Mutations in a nanobody against a SleB-domain cell wall hydrolase

The target was a cell wall hydrolase SleB domain-containing protein.

Target sequence: MLIQGAILCLAMNIYHEARGEPVKGQIAVGTVTMNRANWDVKEICPVVYAPKQFSWTSLHKHPHRHPPQHDKSWQRAQRLAQWIVEGKLADVTKGATFFHAHSARPAWRHAFQRTVVIGNHVFYASR

Starting nanobody, numbered sequentially rather than by an antibody scheme: DVQLQASGGGSVQAGGSLRLSCVASQNLSNVENRGWYRQVPGSQRERVALIYGDRTNYAGSVEGRFTISRDNAKNSIYLQMNNLKPEDSAVYYCRAVLSTEYWGQGTQVTVSS

Predicted complex (target, then binder):
């Protein structure tokens, strides 16, 4: 079940990066992940778990352990991941491949074009 | 069960053009994530061109030369391949993403120098 495994990897990234964000912000983080994977299903898990792609994967003791099934944020992350992978949700980020929290000032932001701010995140596209 | 039929392959000289077609056995107008992959013997299938919603994505090696499109009325997607190179020789597979990935049987493209 390659696609179901990929959906779970995407849902994990939405959960850890955006579970406290508005739904549009959760879609945005999931869409950034897909943009980095070039919308290729087989690349989703490698993108999420590659070193230094998303800090939660290196900071979490058990990054592959799924949240509890009764966790409503986890349930929502899975539903959103499914719809995103199927291509059914618009790219609200305008092609972004990077984001940072509004309070952060990463040096790389000057090399990219800011596309949108959604919730607590600022999104950027590269050329 | 969804079946995808790929066609339009053949032999052409370098610099030539081909247009691949992929017809679905049932209405896929609400299936937004479709695409083309290719495979040479001994290698994994590689991404060529994807279409998802109103967006497209191309492998760098084909960008500017290949164009993916879809016609929902005909349950079809297409791949227009221009300025073909010998390196483009492969079996081309179409794909649709639903609860699982569905693949066509492939169509052979052979580009001679």

All structures and rankings here came from computation, and no affinity was measured.

The first candidate changed the nanobody's glutamate 32 to lysine and arginine 55 to alanine. Glu32, in CDR1, had rested against the target's Gly87 and Lys88, while Arg55, in CDR2, formed a salt bridge with its Asp91. Predicted affinity fell sharply, and the starting design remained the template. No reliable complex emerged, perhaps because the new lysine repelled Lys88.

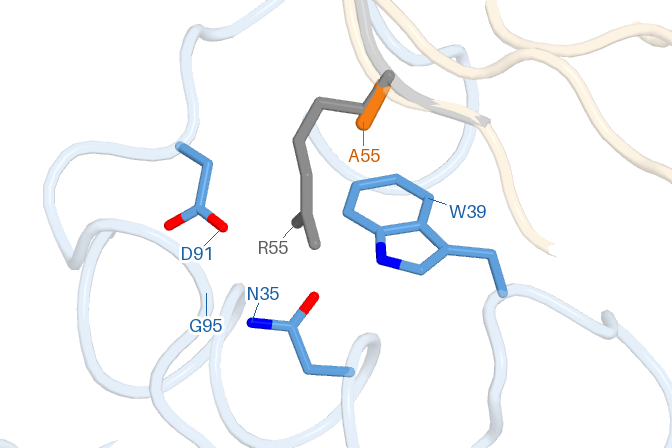
Arginine 55 to alanine on the template's pose near Trp39 and Asp91, with the old side chain gray, the new one orange and target residues blue. Throughout, dashed lines are the polar contacts of just the one model drawn; the description keeps to bonds found in a majority of the models.

Next came glutamate 32 to valine, tyrosine 52 to glutamine and threonine 100 to glycine. Tyr52, in CDR2, had lain against the target's Trp39 and hydrogen-bonded to it, and Thr100, in CDR3, grazed its Ile3. The candidate ranked far lower, with its placement uncertain. Glutamine may have offered the tryptophan too little nonpolar surface.

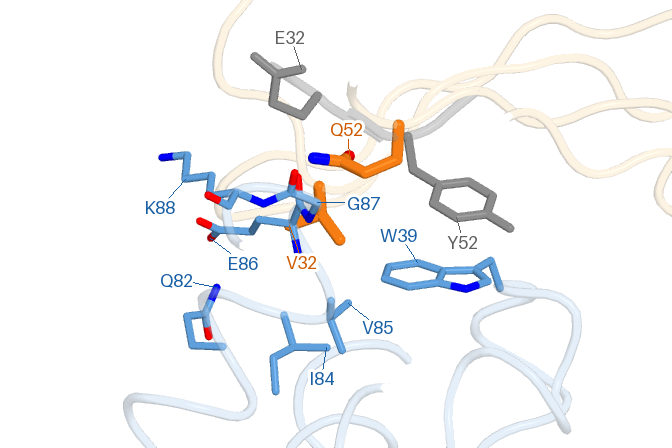
Tyrosine 52 to glutamine and glutamate 32 to valine on the template's pose, with target Trp39, Gly87 and Lys88.

Glycine 53 to aspartate was paired with asparagine 57 to histidine. These CDR2 residues had brushed the target's Gly87 and leaned on its Asn38, respectively. The modelled interface deteriorated badly. With no dependable structure, neither mutation could be singled out.

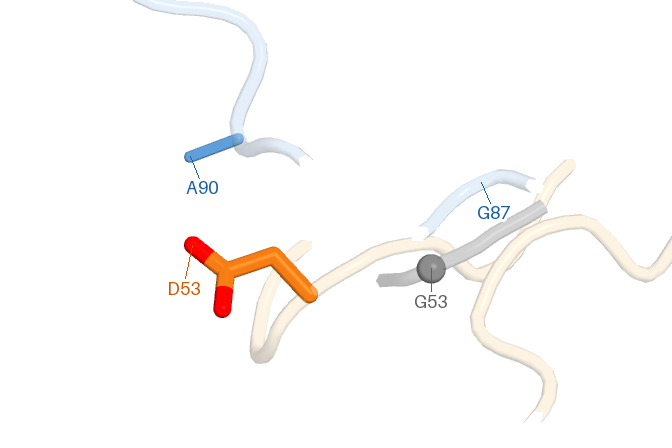
Glycine 53 to aspartate beside target Gly87 and Ala90.

The fourth candidate combined glutamate 32 to tyrosine, arginine 95 to isoleucine and glutamate 101 to valine. In CDR3, Arg95 had skimmed the target's Trp39 and Val41, and Glu101 sat against Val41. Predicted affinity was much lower, and the binding mode was unresolved. Swapping three charged residues for greasier ones may have suited this partly polar surface poorly.

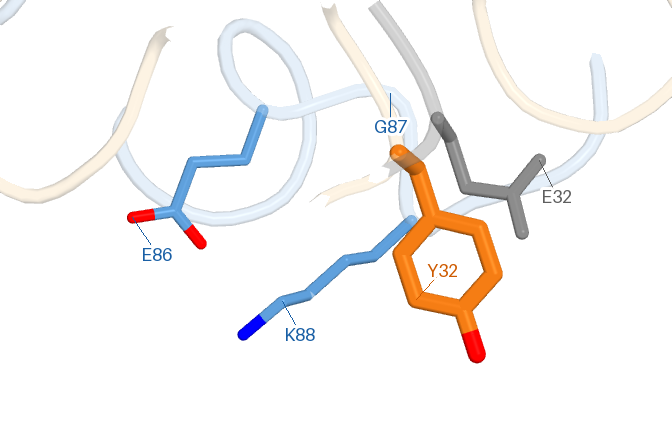
Glutamate 32 to tyrosine near target Glu86, Gly87 and Lys88.

Glutamate 32 to tyrosine was then tried with tyrosine 52 to asparagine, altering the neighbors of the target's Lys88 and Trp39. This pair ranked far below the template and had no trustworthy orientation. It plausibly lost both a favorable charge and some cover for the indole ring.

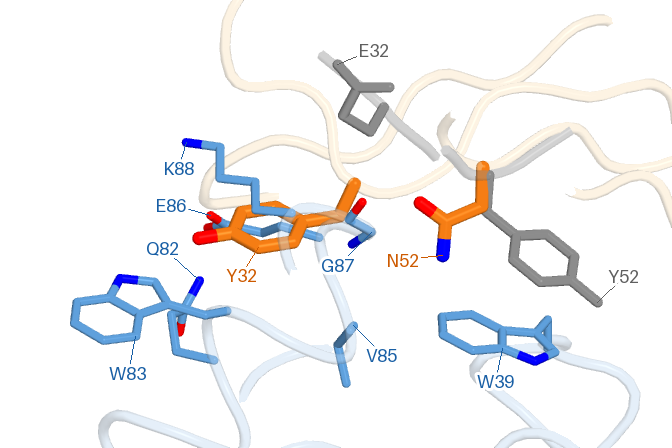
Glutamate 32 to tyrosine and tyrosine 52 to asparagine on the template's pose, with target Trp39 and Lys88.

Another candidate carried asparagine 33 to glutamate, tyrosine 52 to lysine and asparagine 57 to serine. Asn33, in CDR1, had hydrogen-bonded to the backbone of the target's Val85 and shared a main-chain hydrogen bond with Glu86; the other two met Trp39 and Asn38. The set was expected to hurt greatly, and its position was unclear. Unlike asparagine, a glutamate side chain normally cannot donate to a backbone carbonyl, which may have contributed.

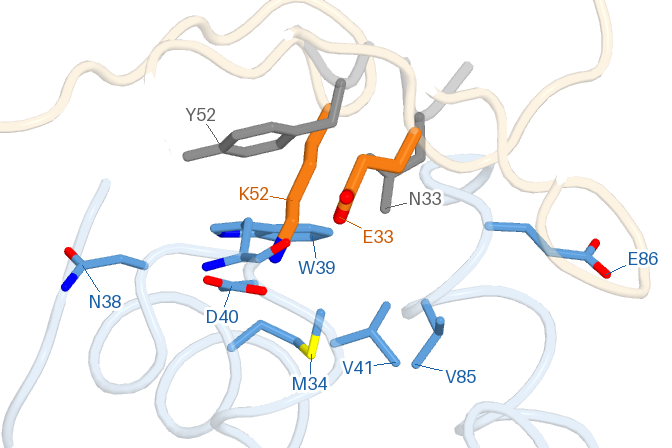
Asparagine 33 to glutamate and tyrosine 52 to lysine on the template's pose, with target Trp39, Val85 and Glu86.

Glutamate 32 to arginine and glutamate 101 to methionine replaced the acids beside the target's Lys88 and Val41. Predicted affinity fell steeply, without a credible complex. Every replacement of Glu32 had fared badly, suggesting that Lys88 preferred an acidic neighbor, though none was tested alone.

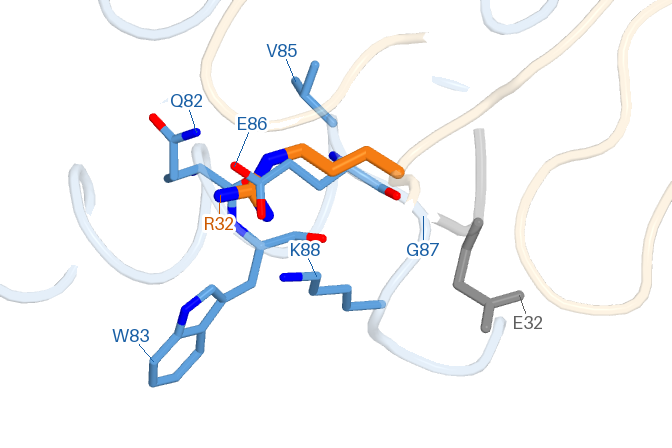
Glutamate 32 to arginine on the template's pose, near target Gly87 and Lys88.

The eighth candidate introduced asparagine 33 to serine, leucine 50 to serine and glutamate 101 to tryptophan. The old residues had contacted the target's Val85 and Glu86, Trp39, and Val41, respectively. It ranked much lower and could not be placed reliably. Serine probably lacked the reach of Asn33 and the hydrophobic bulk of CDR2's Leu50.

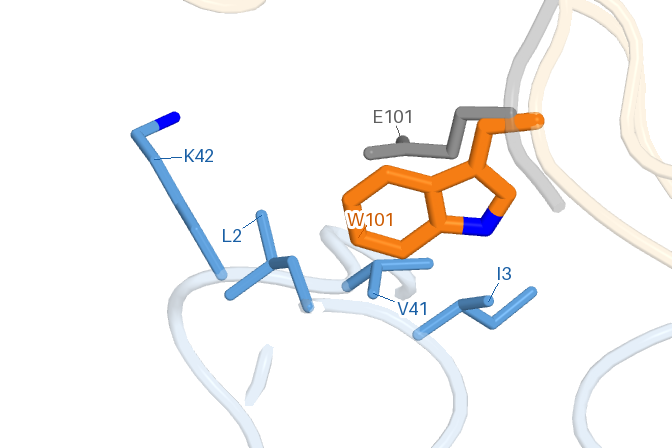
Glutamate 101 to tryptophan on the template's pose, near target Ile3, Val41 and Lys42.

Asparagine 30 to phenylalanine came with leucine 98 to threonine and serine 99 to proline. Asn30, in CDR1, had grazed the target's Lys88, and both CDR3 residues lightly touched Ile3, Gln82 and Glu86. The modelled interface deteriorated severely, leaving no settled arrangement. Such faint contacts did not explain the loss.

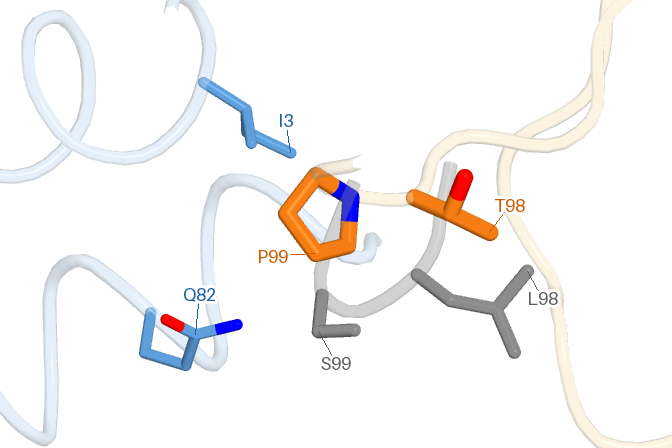
Serine 99 to proline and leucine 98 to threonine on the template's pose, near target Ile3 and Gln82.

Leucine 98 to isoleucine and serine 99 to proline revisited the same light contacts. Again predicted affinity was far lower and the docking uncertain. Proline, common to both candidates, restricts the backbone and might have distorted CDR3.

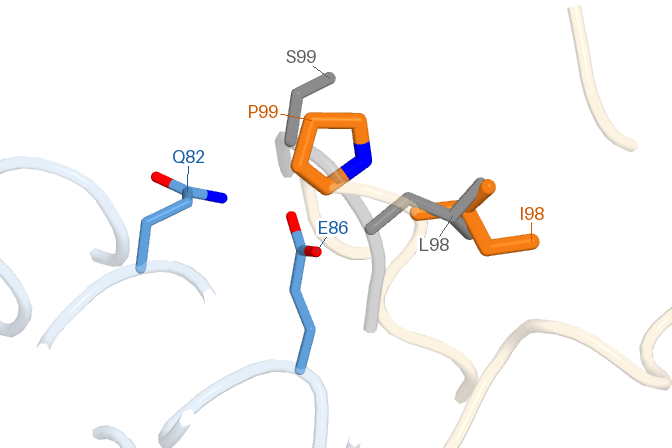
Serine 99 to proline and leucine 98 to isoleucine on the template's pose, near target Gln82 and Glu86.

Tyrosine 52 to methionine, at the contact with the target's Trp39, was joined by valine 97 to serine, in CDR3 at the fringe of its Ile3, Val85 and Glu86. The candidate ranked far lower, with no convincing complex. Methionine was still nonpolar, so its flexibility or the loss of Val97 could have been responsible.

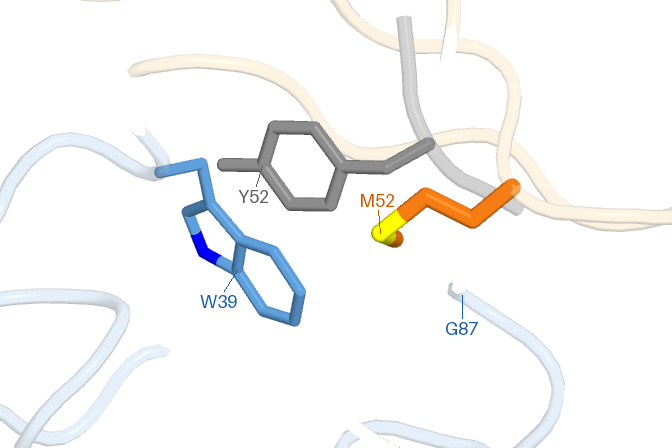
Tyrosine 52 to methionine beside target Trp39 and Gly87.

The twelfth candidate made leucine 28 to isoleucine, asparagine 30 to lysine and tyrosine 52 to asparagine. Leu28, in CDR1, had no consistent partner, while the others adjoined the target's Lys88 and Trp39. Predicted affinity fell a long way, and the geometry was doubtful. Charge repulsion and a small polar residue against tryptophan were both plausible causes.

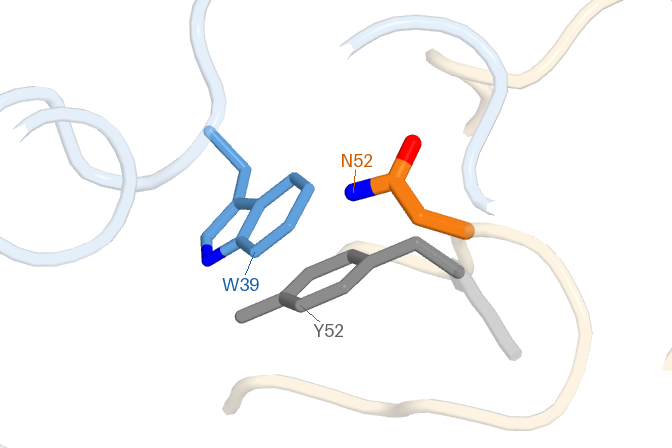
Tyrosine 52 to asparagine beside target Trp39.

Valine 97 to glutamine, serine 99 to glycine and threonine 100 to asparagine changed three CDR3 residues that had all brushed the target's Ile3. Together they were expected to hurt substantially, and no firm placement was found. The loop's shape may have mattered more than its sparse contacts suggested.

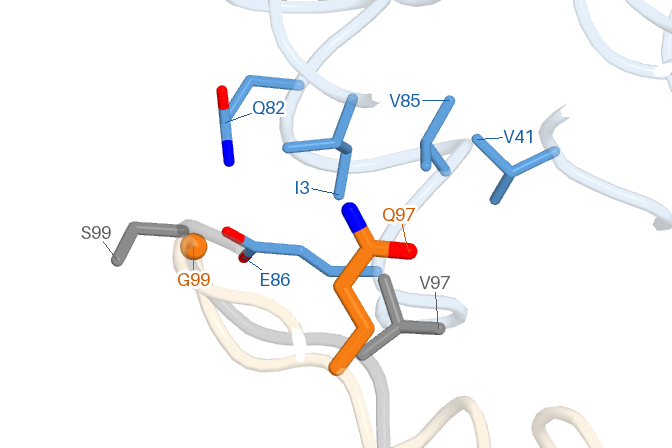
Valine 97 to glutamine and serine 99 to glycine on the template's pose, near target Ile3, Val85 and Glu86.

Tyrosine 52 to isoleucine was combined with leucine 98 to serine and threonine 100 to tyrosine. Tyr52 had supplied packing and a hydrogen bond to the target's Trp39, and the other two lay loosely by Ile3. Predicted affinity rose, and this candidate became the template. Ile52 still lay against Trp39 without the hydrogen bond, suggesting that a good nonpolar fit could suffice. Ser98 and Tyr100 kept only glancing contacts, and no single mutation could take the credit.

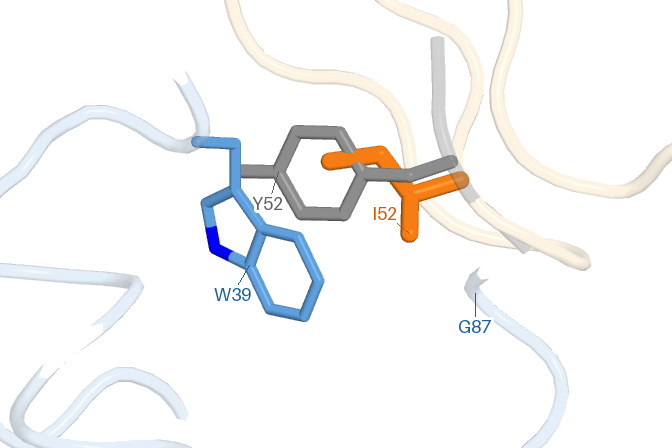
Tyrosine 52 to isoleucine beside target Trp39 and Gly87.

On this template, isoleucine 52 to valine, arginine 95 to phenylalanine and tyrosine 100 to isoleucine altered one close contact with the target's Trp39 and lighter ones with Trp39, Val41 and Ile3. The result ranked far lower and lacked a reliable structure. Valine may have been too short, or Arg95 more useful than it looked.

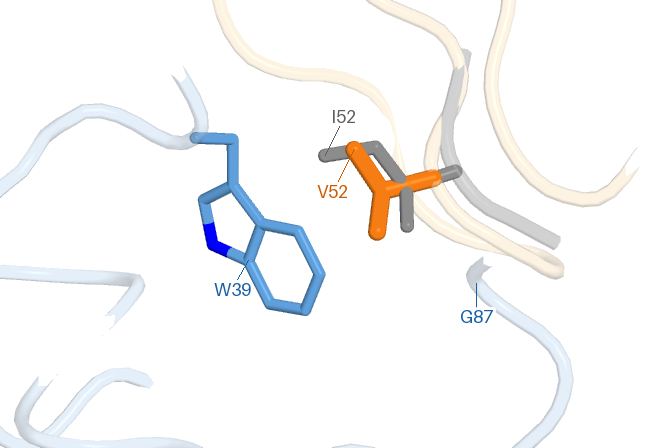
Isoleucine 52 to valine on the template's pose, beside target Trp39 and Gly87.

Isoleucine 52 to tyrosine and tyrosine 100 to threonine reverted the residues facing the target's Trp39 and Ile3, keeping Ser98. Predicted affinity was lower, so the template stood. Tyr52 regained its hydrogen bond to Trp39, and Thr100 grazed Met1 and Ile3. Evidently Ile52, Tyr100 or both contributed to the earlier gain, and restoring that bond did not compensate.

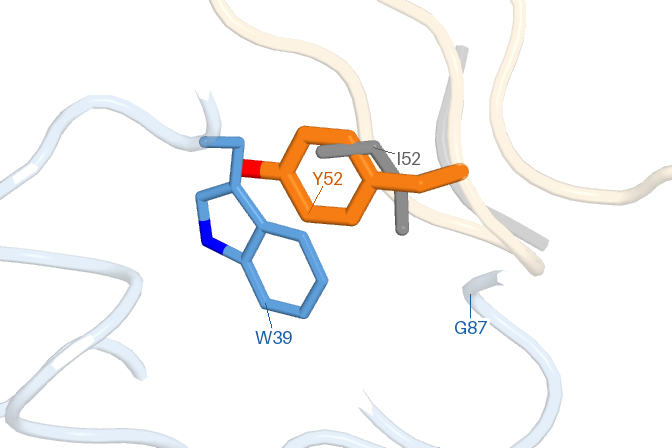
Isoleucine 52 to tyrosine beside target Trp39 and Gly87.

Glycine 53 to histidine was paired with arginine 55 to asparagine. Gly53 had only brushed the target's Gly87, and Arg55 now simply rested against Asp91. The modelled interface improved, and both mutations were kept. His53 made a main-chain hydrogen bond with the target's Gly87, bonded to the backbone of Lys88, and nestled against Lys88, Leu89 and Ala90. Asn55 lightly touched Ala90 and Asp91, while the nanobody's framework Tyr37 gained hydrogen bonds to the backbone of target Asn38, Trp39 and Asp40. Filling the space along the target's loop seemed the likeliest benefit, although the two mutations were never separated.

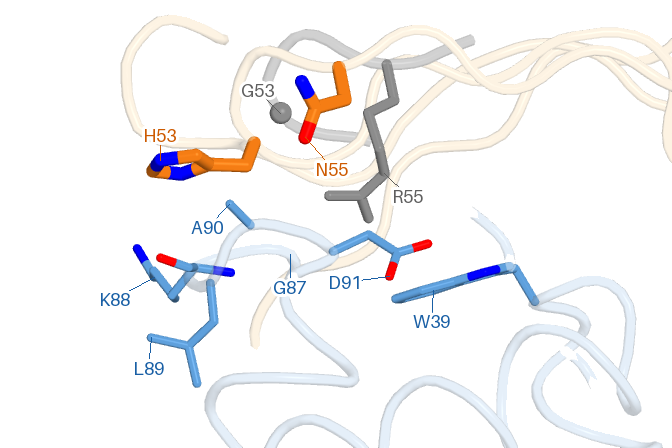
Glycine 53 to histidine and arginine 55 to asparagine, with target Gly87, Lys88, Leu89, Ala90 and Asp91.

That candidate was the best overall. Carrying Ile52, His53, Asn55, Ser98 and Tyr100, it ranked far higher than the start and had a confidently predicted interface.

Final sequence: DVQLQASGGGSVQAGGSLRLSCVASQNLSNVENRGWYRQVPGSQRERVALIIHDNTNYAGSVEGRFTISRDNAKNSIYLQMNNLKPEDSAVYYCRAVSSYEYWGQGTQVTVSS

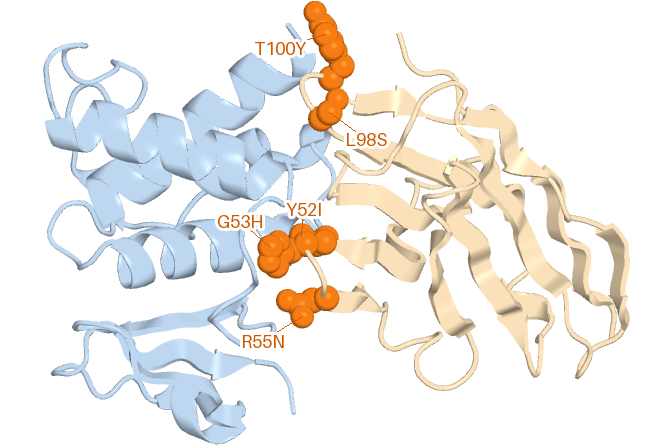
The final complex, with the target pale blue, the nanobody pale orange and side chains that differ from the start as orange spheres.

The predictions favored a binder that held two patches. On the first, the target's Trp39 was covered by the nonpolar Leu50 and Ile52, and its loop backbone was hydrogen-bonded by Tyr37 and Arg95. The framework's Arg45 formed a salt bridge with target Asp40, and Arg47 lay against Asn38. On the second, the binder's Asn33 bonded to the backbone of target Val85, the acidic Glu32 paired with Lys88, and His53 provided both a ring and hydrogen bonding along Gly87 to Ala90. At the edges, its Tyr100 met target Met1 and its Glu101 met Val41.

The predictions disfavored candidates that lost the acid at binder position 32, replaced Asn33 or Arg95, put glutamine, asparagine or lysine at 52, or placed proline at 99. Hydrophobicity alone was no guarantee at 52, since candidates with methionine or valine also ranked far lower. Because mutations always came in groups, these preferences remained inferences.